# Designing an antibody Fv against a tRNA ligase B5 domain

The target is the B5 domain of the phenylalanine--tRNA ligase beta subunit from Archaeoglobus fulgidus.

Target sequence: LDVRFMEVDVDEVNSLLGLSLSAEEIKESLEKMRFSCEIEGEKLKVGIPPYRADIMHEWDVIEDVAIGYGYENITP

Starting Fv (heavy chain H: and light chain L:, each numbered sequentially): VH: EVQLVESGGGLVQPGRSLRLSCTASGFDFEKYIMSWVRQAPGKGLEWVAEIRNKSESLHTEYAESVKGRFTISRDDSKSIVYLQMNSLRTEDTALYYCTRINGEYGYSVDDYVVGMDVWGKGTTVTVSS VL: DIQMTQSPSSVSASVGDRVTITCRASQSIINYLNWYQQKPGKAPKLLIYAASTLQSGVPSRFSGSGSGTDFTLTISSLQPEDFASYFCQQMFSLPVTFGGGTKVEME

Folding the sequences together gives this model.
């Protein structure tokens, strides 16, 4: 199995989640989900573990940012 | 024969340091994520730290309880993973297991399994005044 | 952090009994749930990964089920070597967390 890569836009993460995370905070959140992550300007190159068959689109990766960041840290 | 052997445990006073070693054999060590898990006497299991392989730039992650005090590292040429434990506290007293996390990023596992499939016998750390 | 709540904390059972152990995650972990067996004085041994897949060499009397937040480990007919502690573990997000364990002991 090959590692899959997706490009994730910092602005798209923040728009979808209603947050103001830096690229570094997004990277740290994804690393808690065992993604690899390289910051490339306002985008991140995200390596998706091969066992994550549930990751099909950029939006699935963005949902994982929320999980890695921690739902308890996301205020209503 | 796949094997992990821990060493370096002992009795130390609070505030002191210890370095644990885990020697791996029987598998392609450099391709695996390695981890430390501890078990306090009569207690459950607590994940301590993990270190990923070179394809993940040797990325490390730590339990909050040890962050800033413990450092995990690895030497792929010797097939050894280390846990440097500084500023030890009595609550760090435990049996420390070295574990292998099988199977992601092109390694020999069925599809998308992630589990601690090999454990050493552990090395005991006792932090007491 | 994802908390893993395991029940019961202990079970008294006889050889031949069906034993069921449950594990609940504080949020969805999909199927990224493992089960381990630990005998006194020994390291844990991986039994089941991905909620329901038996690790190589594990007897077929062990089975796992569930997804999302609720998971079970079943031993269909308890054998003498199955008296041990059992732990669930999520590996969905860091930190890795374990259930508190279930001790299966002879009645």
């Amino acid at each position: 199995l090959d590692v899959r890569f997706m490009e994730v836009d910092v602005d798209e993460v923040n728009s979808l989640l209603g947050l103001s995370l830096s690229a570094e905070e997004i990277k740290e959140s994804l690393e808690k989900m065992r993604f690899s992550c390289e910051i490339e300007g306002e985008k991140l190159k995200v390596g998706i573990p091969p066992y994550r068959a549930d990751i099909m689109h950029e939006w699935d990766v963005i949902e994982d940012v929320a999980i890695g960041y921690g739902y308890e840290n996301i205020t209503p | 024969e796949v094997q992990l052997v821990e060493s370096g445990g002992g009795l130390v006073q609070p505030g002191r340091s210890l370095r644990l070693s885990c020697t791996a054999s029987g598998f392609d060590f450099e391709k695996y994520i390695m981890s430390w898990v501890r078990q306090a006497p009569g207690k459950g299991l607590e994940w301590v730290a993990e270190i990923r392989n070179k394809s993940e730039s040797l990325h490390t992650e730590y339990a909050e309880s040890v962050k800033g005090r413990f450092t995990i590292s690895r030497d792929d040429s010797k097939s050894i993973v280390y846990l440097q434990m500084n500023s030890l506290r009595t609550e760090d007293t435990a049996l420390y297991y070295c574990t292998r996390i099988n199977g992601e990023y092109g390694y020999s596992v069925d599809d998308y399994v992630v589990g601690m499939d090999v454990w050493g016998k552990g090395t005991t750390v006792t932090v007491s005044s | 952090d994802i908390q893993m709540t395991q029940s019961p904390s202990s079970v008294s059972a006889s050889v031949g009994d069906r034993v069921t152990i449950t594990c609940r995650a504080s949020q969805s972990i999909i199927n990224y749930l493992n089960w381990y067996q630990q005998k006194p004085g020994k390291a844990p041994k991986l039994l089941i990964y991905a909620a329901s897949t038996l690790q190589s060499g594990v007897p077929s009397r062990f089975s796992g089920s569930g997804s999302g937040t609720d998971f079970t480990l079943t031993i269909s007919s308890l054998q003498p070597e199955d008296f041990a502690s059992y732990f669930c573990q999520q590996m969905f997000s860091l930190p890795v967390t374990f259930g508190g364990g279930t001790k299966v002991e002879m009645e």

All structures and binding outcomes here are computed predictions, not measurements.

## CDR-L3 and the heavy-chain loops

Problem, step 1: Does H:Y105V/L:F92M weaken binding?

Solution: Yes, it is predicted to, so the starting design remains the incumbent. In CDR-H3, H:Y105 rests against target V3, which valine only grazes. In CDR-L3, methionine keeps the contacts of L:F92 with target M33 and I67 but loses target R52. Removing either aromatic ring could account for the decline.

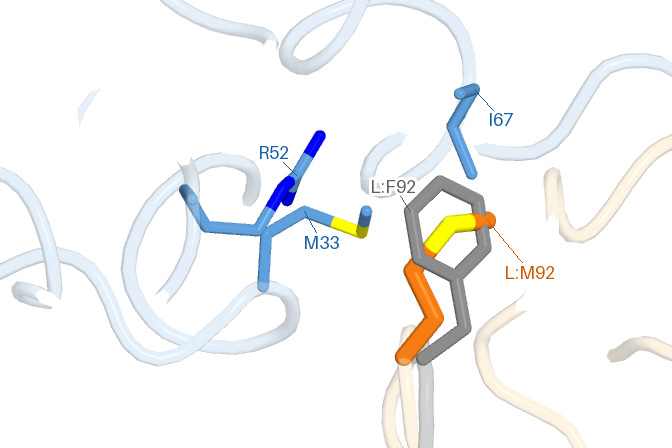
L:F92M beside target M33, R52 and I67, with the old side chain gray, the new one orange and target residues blue. Only one of the repeated predictions is pictured each time, with dashes for its possible hydrogen bonds; a bond that most other predictions lack is treated as absent in the text.

Problem, step 2: Does the H:E56D variant bind less or more avidly than the incumbent?

Solution: About equally avidly, by prediction, and the mutation is not kept. The CDR-H2 glutamate skims target F35 and S36. The shorter aspartate settles against S36, as does H:Y105, without evident benefit.

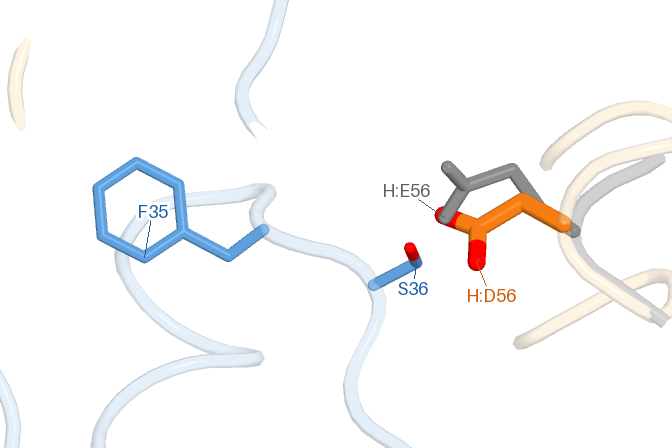
H:E56D with target F35 and S36.

Problem, step 3: Is the L:S93Q variant a stronger binder?

Solution: No, it is expected to bind about as well, so serine stays. Glutamine preserves this CDR-L3 contact with target M33 and adds a hydrogen bond to the backbone of target I67. However, the hydrogen bonds from H:R52 to target E31 and from L:M91 to target R34 disappear, perhaps cancelling the gain.

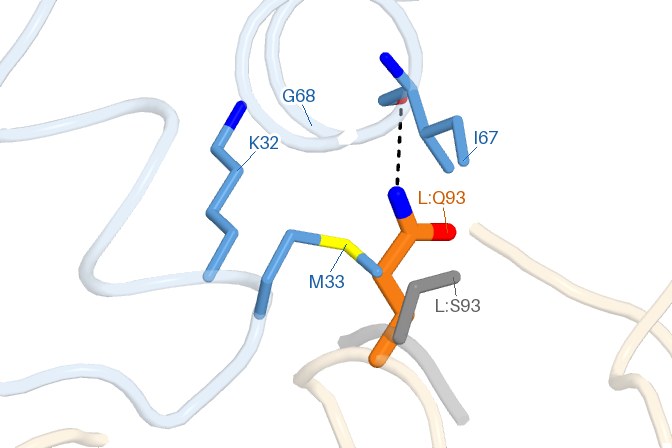
L:S93Q among target K32, M33, I67 and G68.

Problem, step 4: Does L:V96D weaken binding?

Solution: No, it strengthens predicted binding and joins the incumbent. The CDR-L3 valine hardly reaches target R34, whereas aspartate forms a salt bridge with it. That arginine already pairs with H:E50, and a carboxylate from the light chain probably complements its positive charge more fully.

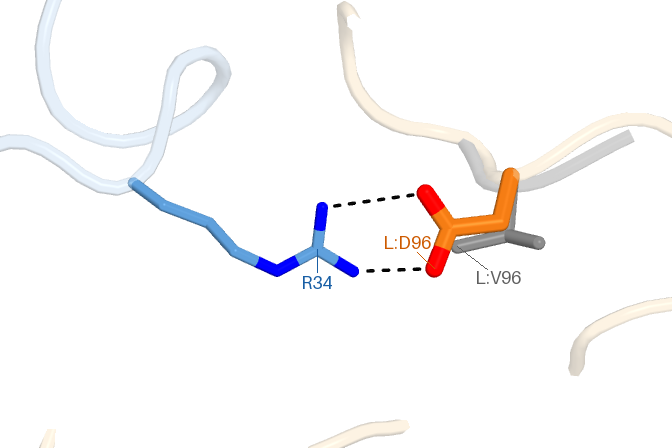
L:V96D next to target R34.

## Around target Y51 and D54

Problem, step 5: Does the H:G103F/L:Y32I variant bind less or more avidly than the incumbent?

Solution: More avidly, as modelled, and both mutations carry forward. In CDR-H3, glycine has no lasting target contact, while phenylalanine lies against target P49, P50 and Y51, whose rings suit an aromatic partner. In CDR-L1, isoleucine still touches target Y51 but gives up tyrosine's hydrogen bond to that residue's backbone and its contact with target R52. The new ring plausibly drives the gain, though this step cannot separate the mutations.

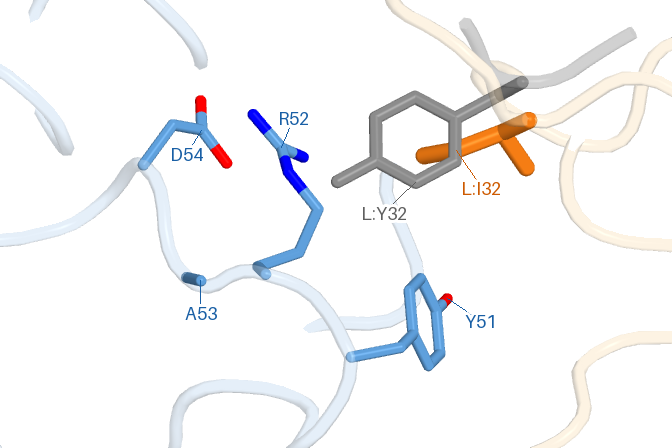
L:Y32I alongside target Y51, R52, A53 and D54.

Problem, step 6: Is the L:I30F variant a stronger binder?

Solution: No, it is a weaker binder in the prediction and is dropped. This CDR-L1 isoleucine only brushes target R52 and D54, while phenylalanine presses against D54. Covering a carboxylate with a nonpolar ring may deprive it of water without offering a polar partner.

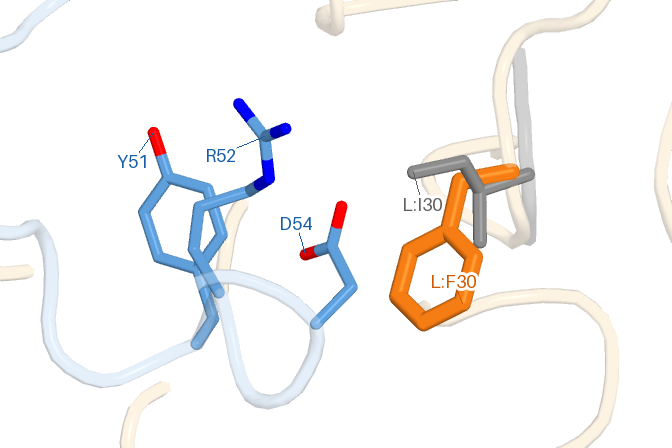
L:I30F near target Y51, R52 and D54.

## CDR-L3 beside target K32 and R34

Problem, step 7: Does L:L94D weaken binding?

Solution: Yes, predicted binding falls sharply, so leucine stays. L:L94 makes a backbone-to-backbone hydrogen bond with target K32 and nestles against K32 and R34. Aspartate keeps the K32 contacts and trades the R34 packing for a salt bridge, while H:Y112 loses target Y51. With H:E50 and L:D96 already at R34, another acid may crowd negative charge where nonpolar bulk is more useful.

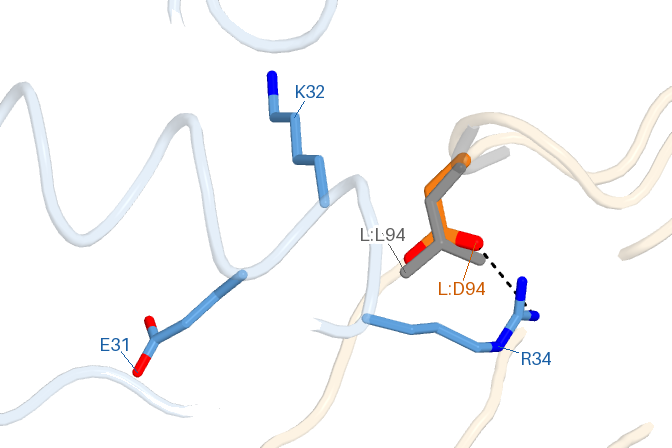
L:L94D with target E31, K32 and R34.

Problem, step 8: Would you expect the L:L94A variant to bind less or more avidly than the incumbent?

Solution: Far less avidly, by prediction, and it is discarded. Alanine retains the backbone bond and packing with target K32 but no longer reaches target R34. A new hydrogen bond from H:H59 to target E31 does not compensate. Since alanine adds no charge, leucine's hydrophobic bulk appears to matter in itself.

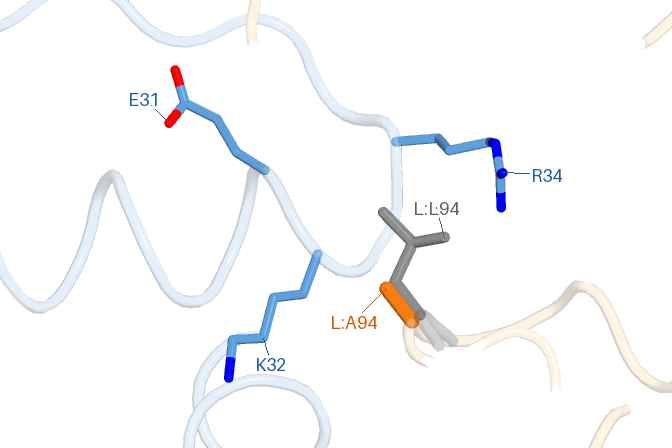
L:L94A beside target E31, K32 and R34.

Problem, step 9: Is the H:R52K/L:L94E variant a stronger binder?

Solution: No, it is predicted to be much weaker, and neither mutation is kept. In CDR-H2, H:R52 hydrogen-bonds to the backbone of target E31 and lies against target R34; lysine scarcely meets either. Glutamate retains leucine's contacts and adds a salt bridge to R34, while H:F103 loses target P49 and P50. Either mutation could be responsible, but the result fits a preference for nonpolar bulk at L:94.

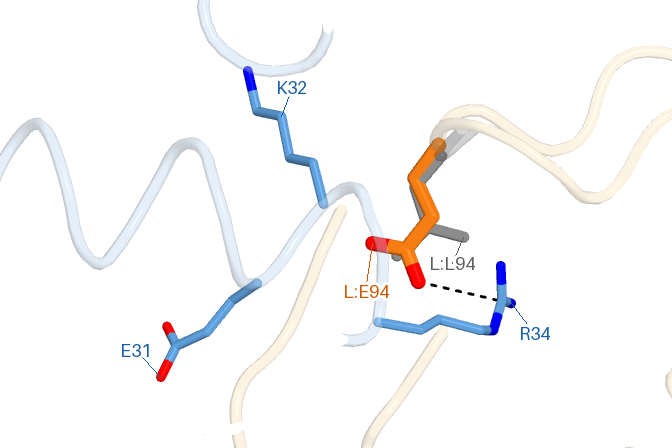
L:L94E facing target E31, K32 and R34.

## CDR-H3 and the surrounding loops

Problem, step 10: Does H:Y105F/L:M91W weaken binding?

Solution: No, it strengthens computed binding, and the variant becomes the incumbent. H:Y105 touches target V3 and hydrogen-bonds to the backbone of target R34. Phenylalanine loses that bond but fits among target V3, F35, S36, G47, I48 and P49, a largely nonpolar patch that may prefer a ring without a hydroxyl. In CDR-L3, tryptophan keeps methionine's backbone bond to R34 and adds contact with target Y51, where H:V113 replaces H:Y112 and H:V114. Neither mutation can be credited alone.

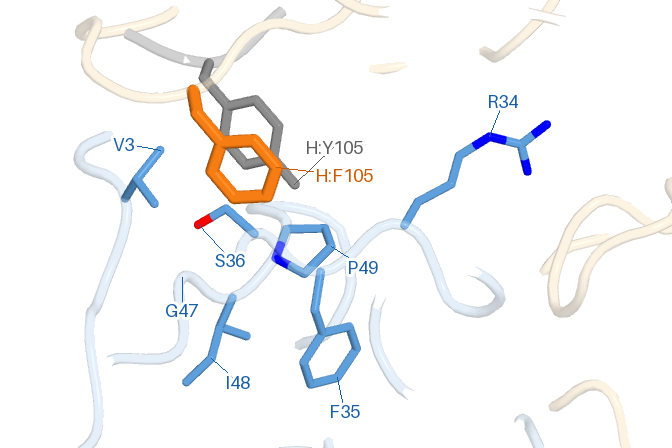
H:Y105F with target V3, R34, F35, S36, G47, I48 and P49.

Problem, step 11: Does the H:Y107R/L:I32Y variant bind less or more avidly than the incumbent?

Solution: Much less avidly, as modelled, so the incumbent stands. H:Y107 grazes target residue L1, while arginine finds no stable contact. The restored CDR-L1 tyrosine keeps target Y51 and adds packing and a hydrogen bond with target R52. However, H:F103 loses target P49 and P50, and H:F105 loses target V3, suggesting that disturbed CDR-H3 packing outweighs these additions.

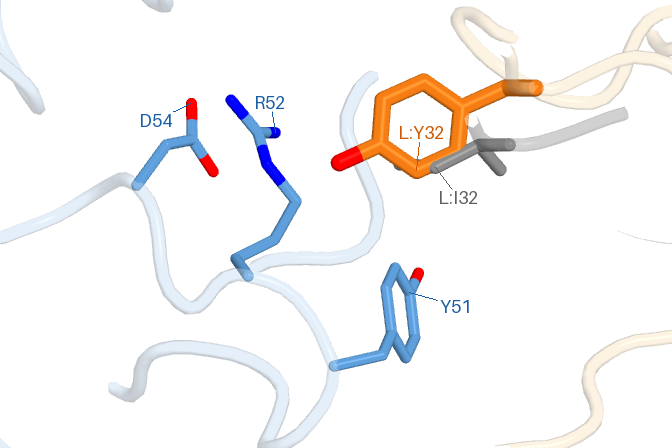
L:I32Y near target Y51, R52 and D54.

Problem, step 12: Is the H:R52L/H:Y107L variant a stronger binder?

Solution: No, its predicted binding is far weaker, and it is set aside. Leucine at H:107 skims target residue L1 just as tyrosine does. Leucine at H:52 loses both the hydrogen bond to target E31 and the packing against target R34. Together with step 9, this suggests that H:R52 is useful despite the like charge of R34, although neither step changes it alone.

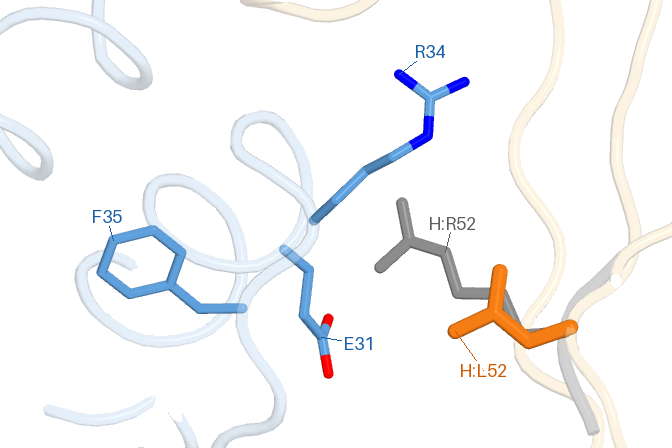
H:R52L with target E31, R34 and F35.

Problem, step 13: Does H:G106S weaken binding?

Solution: Yes, in the prediction it does, and glycine stays. Neither residue holds a steady contact with the target, so contacts do not explain the result. Glycine may permit a CDR-H3 backbone shape that serine disfavors.

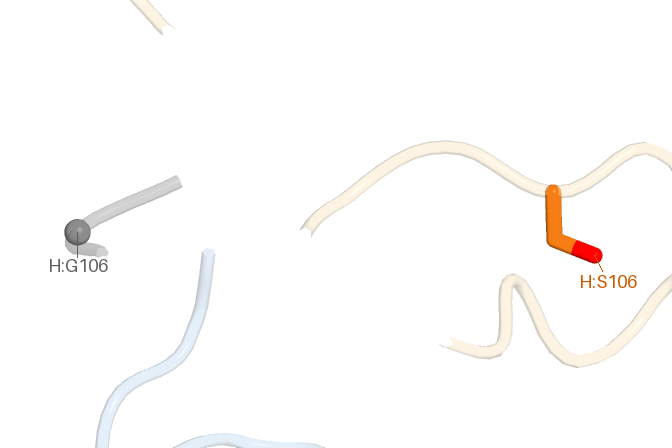
H:G106S, with the old binder laid onto the new pose and no target residue close enough to draw.

Problem, step 14: Would the H:Y107K/L:D96W variant bind less or more avidly than the incumbent?

Solution: Far less avidly, by prediction, and it is rejected. Its modelled placement is too uncertain to describe new contacts. In the incumbent, H:Y107 only brushes target residue L1, while L:D96 forms a salt bridge with target R34. Replacing that acid with bulky tryptophan is the likelier cause, but is not tested alone.

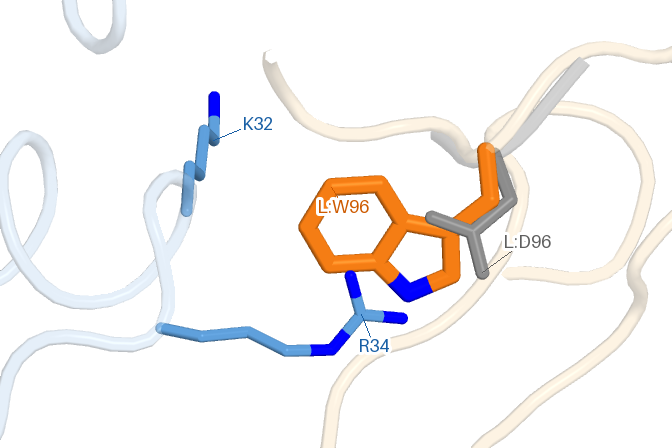
L:D96W near target K32 and R34, with the variant laid onto the earlier design's pose.

Problem, step 15: Is the H:I101V variant a stronger binder?

Solution: No, it is computed to be weaker, so isoleucine stays. Valine loses a glancing contact with target R34. H:F103 also exchanges target P49 and P50 for R34, and H:F105 loses target V3. Isoleucine's extra methyl group may help position these CDR-H3 rings.

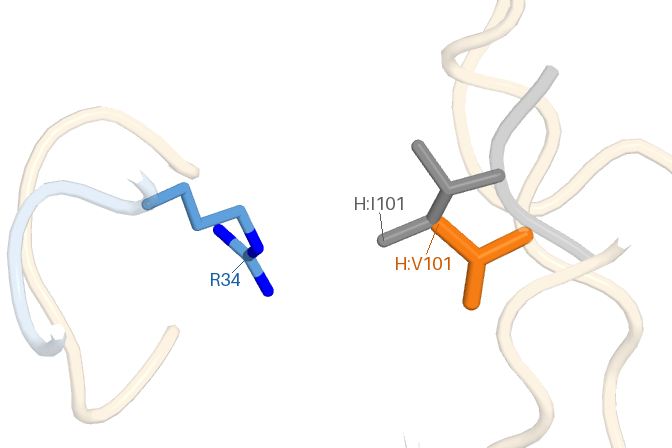
H:I101V beside target R34.

Problem, step 16: Does H:F103G weaken binding?

Solution: Yes, it is predicted to, and phenylalanine is retained. Returning to glycine removes the packing against target P49, P50 and Y51. This reversal isolates one mutation from step 5 and supports a contribution from the ring itself. The separate effect of L:Y32I remains unknown.

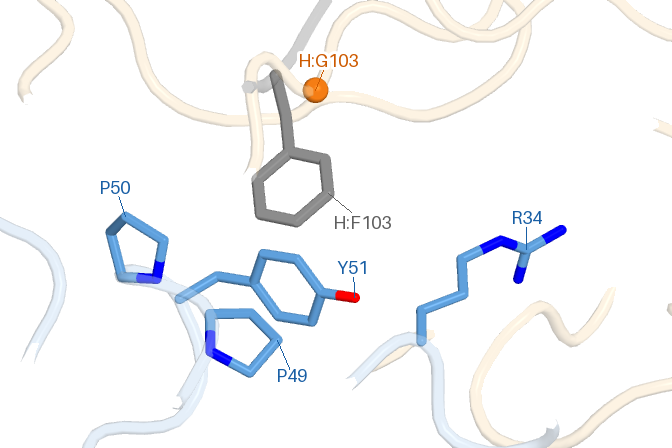
H:F103G with target R34, P49, P50 and Y51.

## The whole interface

The best design is the incumbent from step 10, carrying H:G103F/H:Y105F/L:Y32I/L:M91W/L:V96D. It is predicted to bind far better than the starting Fv, and its interface is modelled with confidence.

Final sequence: VH: EVQLVESGGGLVQPGRSLRLSCTASGFDFEKYIMSWVRQAPGKGLEWVAEIRNKSESLHTEYAESVKGRFTISRDDSKSIVYLQMNSLRTEDTALYYCTRINFEFGYSVDDYVVGMDVWGKGTTVTVSS VL: DIQMTQSPSSVSASVGDRVTITCRASQSIINILNWYQQKPGKAPKLLIYAASTLQSGVPSRFSGSGSGTDFTLTISSLQPEDFASYFCQQWFSLPDTFGGGTKVEME

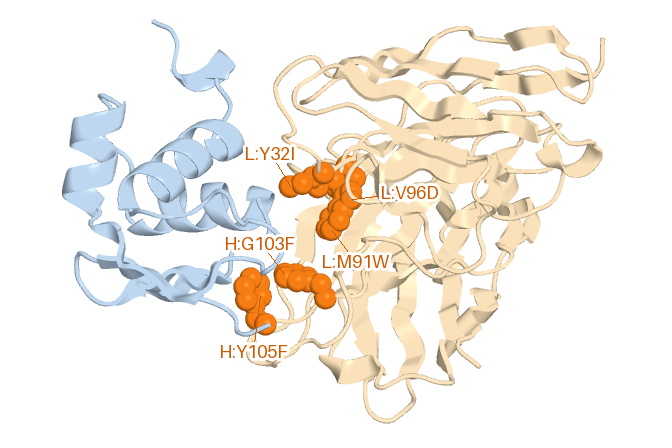
The final complex, with the target pale blue, the binder pale orange and side chains that differ from the start as orange spheres.

Around target R34, the predictions favor a mix of charge and packing: acids at H:50 and L:96, leucine at L:94 and probably arginine at H:52. On the nonpolar surfaces they favor aromatic rings, most clearly H:F103 against target P49, P50 and Y51. Paired mutations also support H:F105 in the patch around target V3 and F35, L:W91 at target Y51, and L:F92 at target M33, R52 and I67.

The predictions disfavor a small or acidic residue at L:94, phenylalanine at L:30 and probably loss of the acid at L:96. They also favor keeping H:I101 and H:G106, which may shape CDR-H3 despite little or no target contact. Added hydrogen bonds and salt bridges bring no predicted gain here when established contacts around target R34 or the CDR-H3 rings are lost along the way.